# Designing an antibody Fv against a HicB-like antitoxin

The target was a HicB-like antitoxin domain-containing protein: MRQYKIIVEKHPDGYVAYPLGLKGIVVGQGDTYDEALSDVKSAIRFHIESFGEDILETEPPILEVFVAETKI

The starting Fv, with VH and VL each numbered sequentially, was: VH: QVQLVQSGAEVKKPGSSVKVSCKASGGTFIYFYIHWVRQAPGQGLEWIGRIDNDSGYTNYNQKFKGRATITADKSTSTAYMELSSLRSEDTAVYYCARQERGFEYGRYYWGQGTLVTVSS VL: QIQLTQSPSSLSASVGDRVTITCSASSSRSYLYWYQQKPGKAPKAWIYYTDKLESGVPSRFSGSGSGTDYTLTISSLQPEDFATYYCQQTYLVRLTFGGGTKVEIK

Every structure and binding outcome here came from prediction, not measurement.

## The VH loops and the target helix

Trial 1, VH Y31K/R101L/F103D, ranked far worse than the start. In CDR-H1, Tyr31 had packed against target Phe46 and hydrogen-bonded to Glu49. In CDR-H3, Arg101 had formed a salt bridge with target Asp39, while Phe103 lay against target Ile25, Val26 and His47. The variant could not be placed reliably, and no single substitution could be blamed.

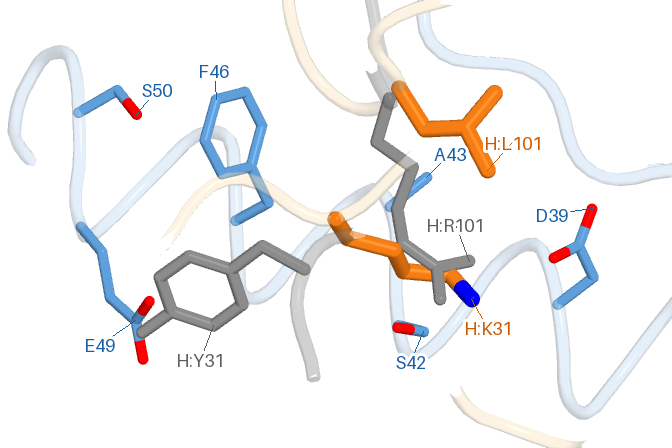
VH R101L/Y31K is shown near target Asp39, Phe46 and Glu49, with old side chains gray, new ones orange and target residues blue. Here and below, any dashes link polar atoms that lie close in one sampled model; the text goes by what most predictions agree on, which may be fewer bonds.

Trial 2 combined VH D54E with VL R94E, and predicted binding was much weaker. VH Asp54 had engaged target Ser42 and Arg45, and VL Arg94 had paired with target Asp31. No convincing complex formed. Glutamate may have been too long at the first site, or repelled by Asp31 at the second.

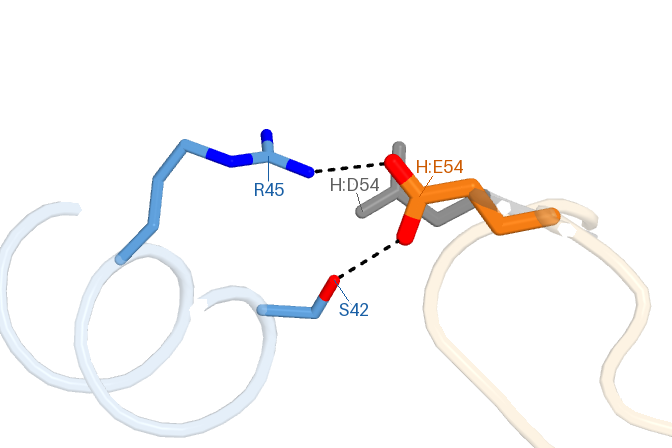
VH D54E is shown beside target Ser42 and Arg45.

## CDR-L3, CDR-H3 and the target strands

In trial 3, VH N53P with VL Y31S/T90K gave a predicted gain and became the running best. None of the replaced residues had touched the target consistently. The new Lys90 in CDR-L3 hydrogen-bonded to target Gln29, plausibly because lysine reaches farther than threonine. VH Pro53 and VL Ser31 made no lasting contact, but could have influenced loop shape.

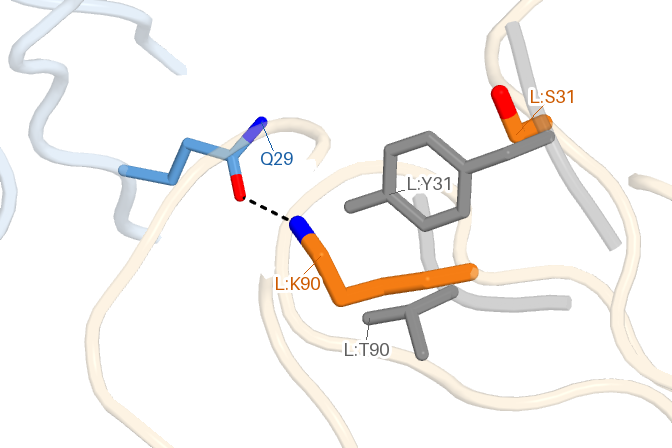
VL T90K/Y31S appears with target Gln29.

Trial 4 paired VH F103A with VL L92S and was strongly disfavored by the calculation. In the running best, VH Phe103 rested on target Val27, and VL Leu92 covered target Asp13, Gly14 and Gln29. Shrinking both probably removed useful packing, although the variant's position was too uncertain to confirm this.

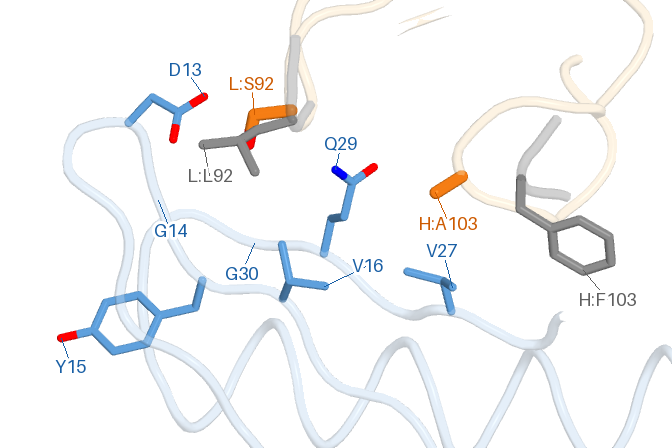
VL L92S and VH F103A are shown with target Asp13, Gly14, Val27 and Gln29.

Trial 5, VH R101Y/F103S, produced a large predicted loss. Tyrosine could not reproduce the charge pairing of VH Arg101 with target Asp39, and serine offered little to replace the phenyl ring on target Val27. Without a dependable model, the two effects could not be weighed.

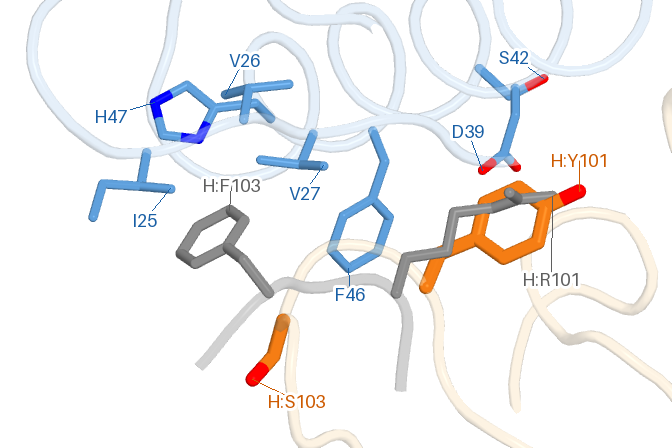
VH R101Y/F103S appears near target Val27, Asp39 and Phe46.

## CDR-H2 and the charged face of the helix

Trial 6 introduced VH Y57K/N59H and ranked far worse. In CDR-H2, Tyr57 had lain against target Glu35, and Asn59 had hydrogen-bonded to target Asp31 and Glu35. No clear binding mode emerged, suggesting that adding positive charge near these acids could not make up for lost shape and hydrogen-bond geometry.

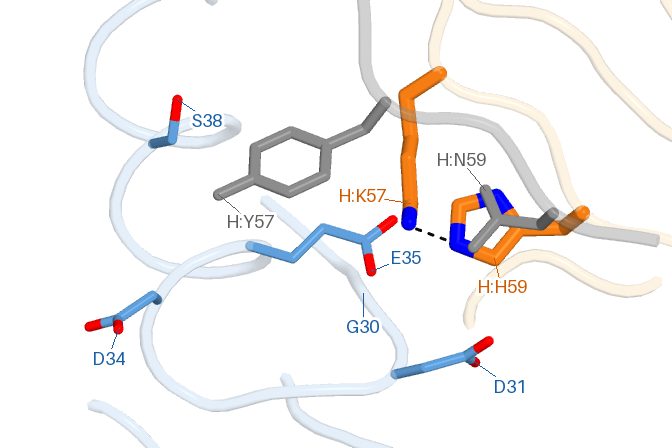
VH N59H/Y57K is shown with target Asp31 and Glu35.

With VH I30Y/D54Q, trial 7 was predicted to bind much more weakly. Both original residues had touched target Phe46, and VH Asp54 also held target Ser42 and Arg45. Neutral glutamine cannot form the salt bridge to Arg45, and tyrosine may have crowded Phe46, but the variant gave no trustworthy structure to inspect.

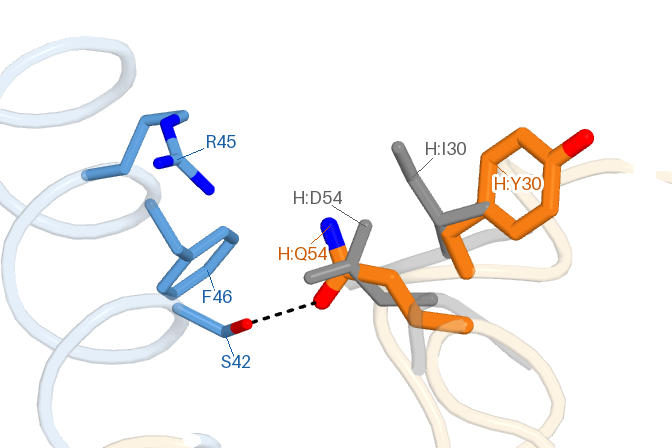
VH D54Q/I30Y appears beside target Ser42, Arg45 and Phe46.

Trial 8, VH D52T/R101L, ranked better and was carried forward. VH Asp52 had sat close to another negative charge, target Asp39, which the neutral Thr52 only grazed. VH Leu101 gave up arginine's salt bridge to Asp39 and settled against target Ser42 and Ala43. Removing the repulsion may have made a compensating positive charge unnecessary.

Elsewhere, the VH Gly102 backbone gained a hydrogen bond to target His47, and VH Tyr57 reached target Ser38. Target Phe46 met VH Phe103 while losing VH Ile30 and Asp54. R101L had also appeared in trial 1, a reminder that a combination's result need not apply to each member.

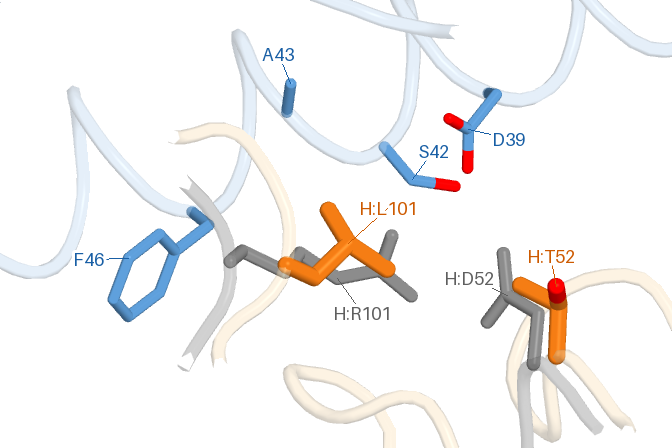
VH R101L/D52T is shown with target Asp39, Ser42, Ala43 and Phe46.

## Aromatic side chains across the interface

Trial 9 joined VH Y33F/N59S to VL L92G/R94W, and the predicted loss was large. VH Tyr33 lost the hydroxyl suited to bonding with target Asp39, and VH Asn59 was shortened beside target Asp31 and Glu35. VL lost both the Leu92 packing and the Arg94 salt bridge. Any of these could have mattered, and the modelled complex was unreliable.

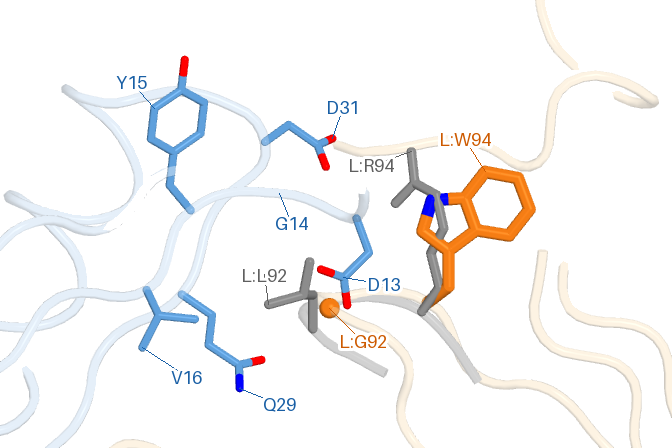
VL L92G/R94W appears with target Asp13, Gly14, Gln29 and Asp31.

For trial 10, VH T52S/L101R/F103L with VL R29V, predicted binding was weaker. VH Arg101 regained its salt bridge to target Asp39, but Leu103 did not maintain the packing of Phe103 against target Phe46, His47 and Phe51. VH Gly102 also lost its backbone hydrogen bonds to target Val27 and His47, while VH Ser52 and VL Val29 had no persistent contacts. The seating of CDR-H3 apparently mattered more than the recovered charge pair.

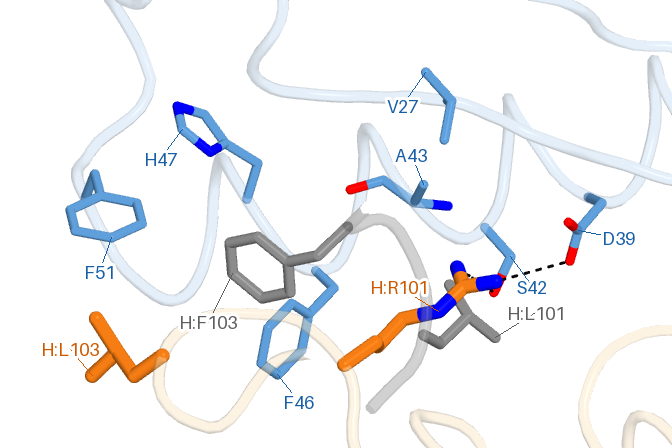
VH L101R/F103L is shown among target Asp39, Phe46, His47 and Phe51.

Trial 11 made VH Y31L/L101W/E104T, which the calculation strongly disfavored. VH Tyr31 had spanned target Arg45, Phe46 and Glu49, and leucine could not keep its hydrogen bond to Glu49. Tryptophan may have been too bulky against target Ser42 and Ala43, whereas VH Glu104 had only brushed target Gly24 and Val27. No reliable placement was available to test these ideas.

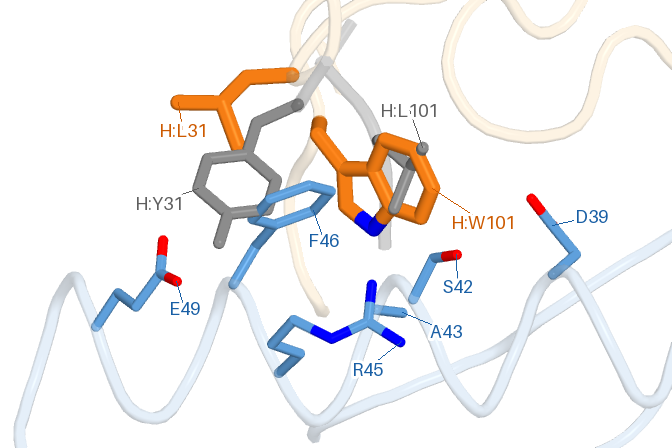
VH L101W/Y31L appears near target Ser42, Ala43, Phe46 and Glu49.

Trial 12, VH Y31M/Y33V/D54H/E104I, ranked far worse. The first three substitutions replaced the polar partners of target Glu49, Asp39 and Arg45, respectively, while the fourth altered a marginal contact. The variant found no settled position, plausibly because it had lost anchors all along the helix.

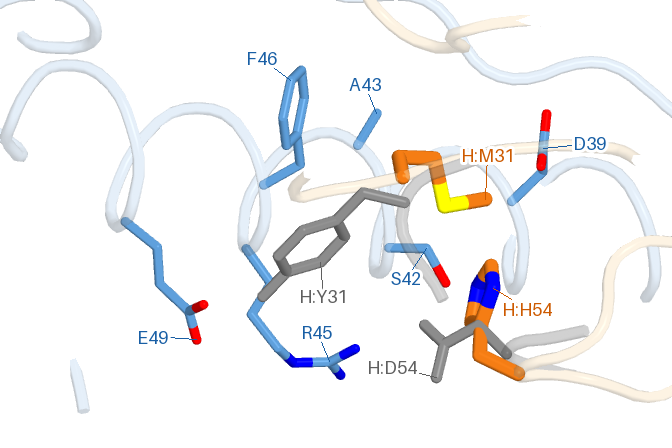
VH Y31M/D54H is laid onto the earlier design's pose, beside target Ser42, Arg45, Phe46 and Glu49.

Trial 13 combined VH Y57H with VL Y91A and was predicted to bind more weakly. VH His57 kept tyrosine's contact with target Glu35 but not Ser38, and VL Ala91 scarcely reached target Asp13, where Tyr91 had packed. The salt bridge from VH Arg50 to Glu35 and the bond from VH Gly102 to target His47 also disappeared. Smaller side chains probably covered the target less well, though neither substitution was tested alone.

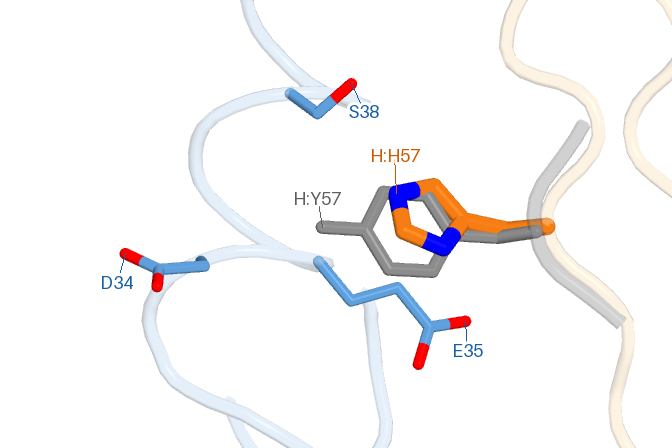
VH Y57H is shown with target Asp34, Glu35 and Ser38.

## CDR-H3 and the surrounding loops

In trial 14, VH F103D with VL S30E/K52N/V93T brought a large predicted loss. VH Asp103 failed to engage the target's aromatic patch, a poor setting for a carboxylate, and VH Gly102 lost its backbone bonds. VL Thr93 kept valine's contact with target Gly30 and exchanged packing on Gln29 for a hydrogen bond to Asp31. VL Glu30 only skimmed target Gln29, and VL Asn52 made no regular contact. Disruption of CDR-H3 seemed the likeliest cause.

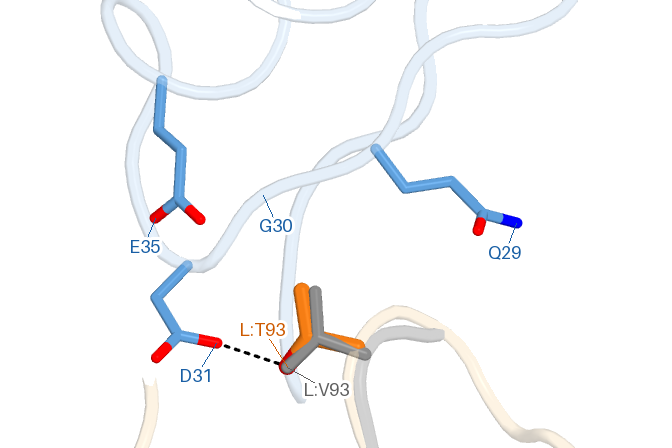
VL V93T appears beside target Gln29, Gly30 and Asp31.

Trial 15, VH Y31K/Q99S/E104P with VL R29V, was predicted to bind more tightly and became the running best. VH Lys31 still lay against target Phe46 and replaced tyrosine's hydrogen bond to Glu49 with a salt bridge. Lysine suits such a site because it has a nonpolar stem and a charged tip. VH Pro104 packed against target Val27 and may have stiffened the loop, while VH Ser99 and VL Val29 had no stable target partners.

VH Ile30, Asp54 and Leu101 also closed around target Phe46, so credit could not be assigned to one substitution. The VH Arg50 salt bridge, the Tyr57 contact with target Ser38 and the Gly102 bond to target His47 were lost, so those same losses alone did not explain trial 13.

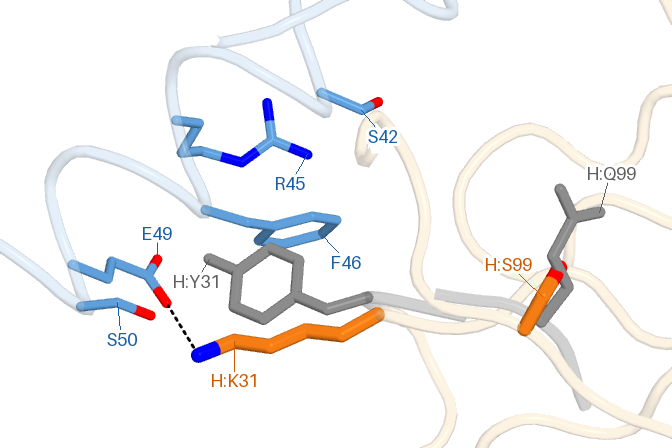
VH Y31K/Q99S is shown with target Arg45, Phe46 and Glu49.

Trial 16 tested VH D54G/Y57H, and predicted binding was far weaker. VH Gly54 lost all of aspartate's contacts with target Ser42, Arg45 and Phe46, although VH His57 still met target Glu35 and VH Pro104 gained target Ile25. The missing aspartate was the likelier cause, since every combination that replaced it ranked far worse.

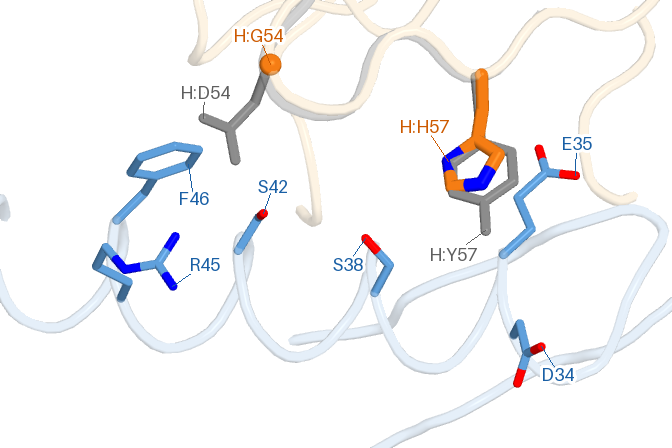
VH Y57H/D54G appears with target Glu35, Ser42, Arg45 and Phe46.

Trial 17, VH L101P with VL K90H/Y91R, was heavily disfavored by the calculation. VH Leu101 had fitted against target Ser42, Ala43 and Phe46, while VL Lys90 bonded to target Gln29 and VL Tyr91 rested on target Asp13. Proline may have distorted CDR-H3, and histidine may have fallen short of Gln29, but the structure was too uncertain to tell.

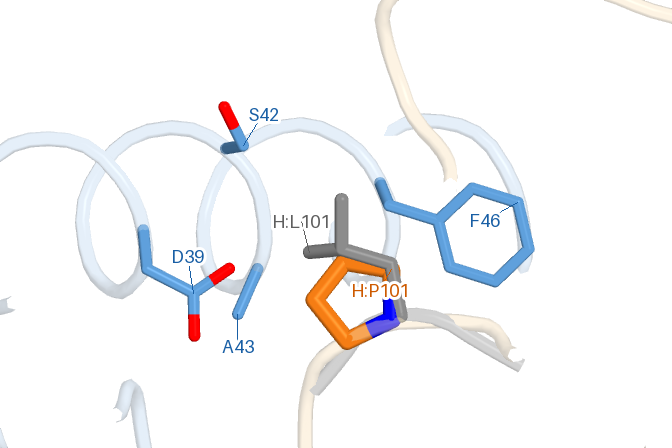
VH L101P is shown near target Ser42, Ala43 and Phe46.

## The interface as a whole

The overall best design came from trial 15 and carried VH Y31K/D52T/N53P/Q99S/R101L/E104P and VL R29V/Y31S/T90K. It ranked far better than the start, with moderate confidence in its predicted interface.

Its sequence was: VH: QVQLVQSGAEVKKPGSSVKVSCKASGGTFIKFYIHWVRQAPGQGLEWIGRITPDSGYTNYNQKFKGRATITADKSTSTAYMELSSLRSEDTAVYYCARSELGFPYGRYYWGQGTLVTVSS VL: QIQLTQSPSSLSASVGDRVTITCSASSSVSSLYWYQQKPGKAPKAWIYYTDKLESGVPSRFSGSGSGTDYTLTISSLQPEDFATYYCQQKYLVRLTFGGGTKVEIK

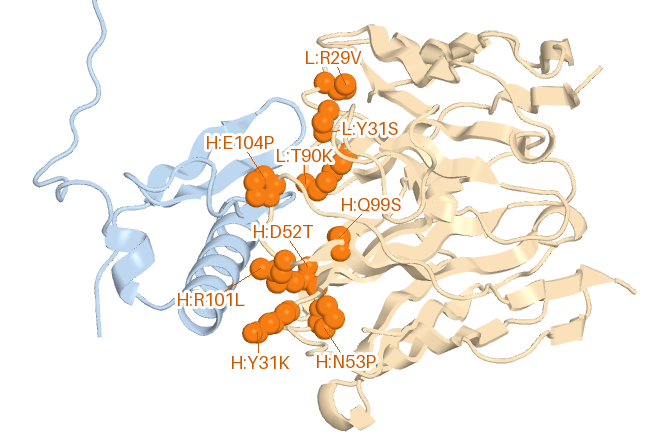
The final complex is shown with the target pale blue, the binder pale orange and the side chains that differ from the start as orange spheres.

Along the target helix, the predictions favored well-matched polar partners in VH: lysine at 31 for Glu49, aspartate at 54 for Ser42 and Arg45, tyrosine at 33 for Asp39, and Tyr57 and Asn59 beside Glu35. They also favored neutral VH Thr52 together with a medium-sized hydrophobic residue, Leu101, against target Ser42, Ala43 and Phe46.

Around the target's strands and loops, the favored arrangement placed the VH Gly102 backbone and Pro104 against Val27. CDR-L3 supplied a long hydrogen-bond donor, Lys90, for target Gln29, packing from Tyr91, Leu92 and Val93, and a positive Arg94 for target Asp31.

Because substitutions always came in groups, individual preferences remained inferences. The predictions argued against acidic side chains facing target Asp31 or Asp39, aromatic residues or proline at VH 101, smaller CDR-L3 packing residues, and replacement of VH Asp54. They also favored keeping VH Phe103, although it was not among the final model's steady contacts.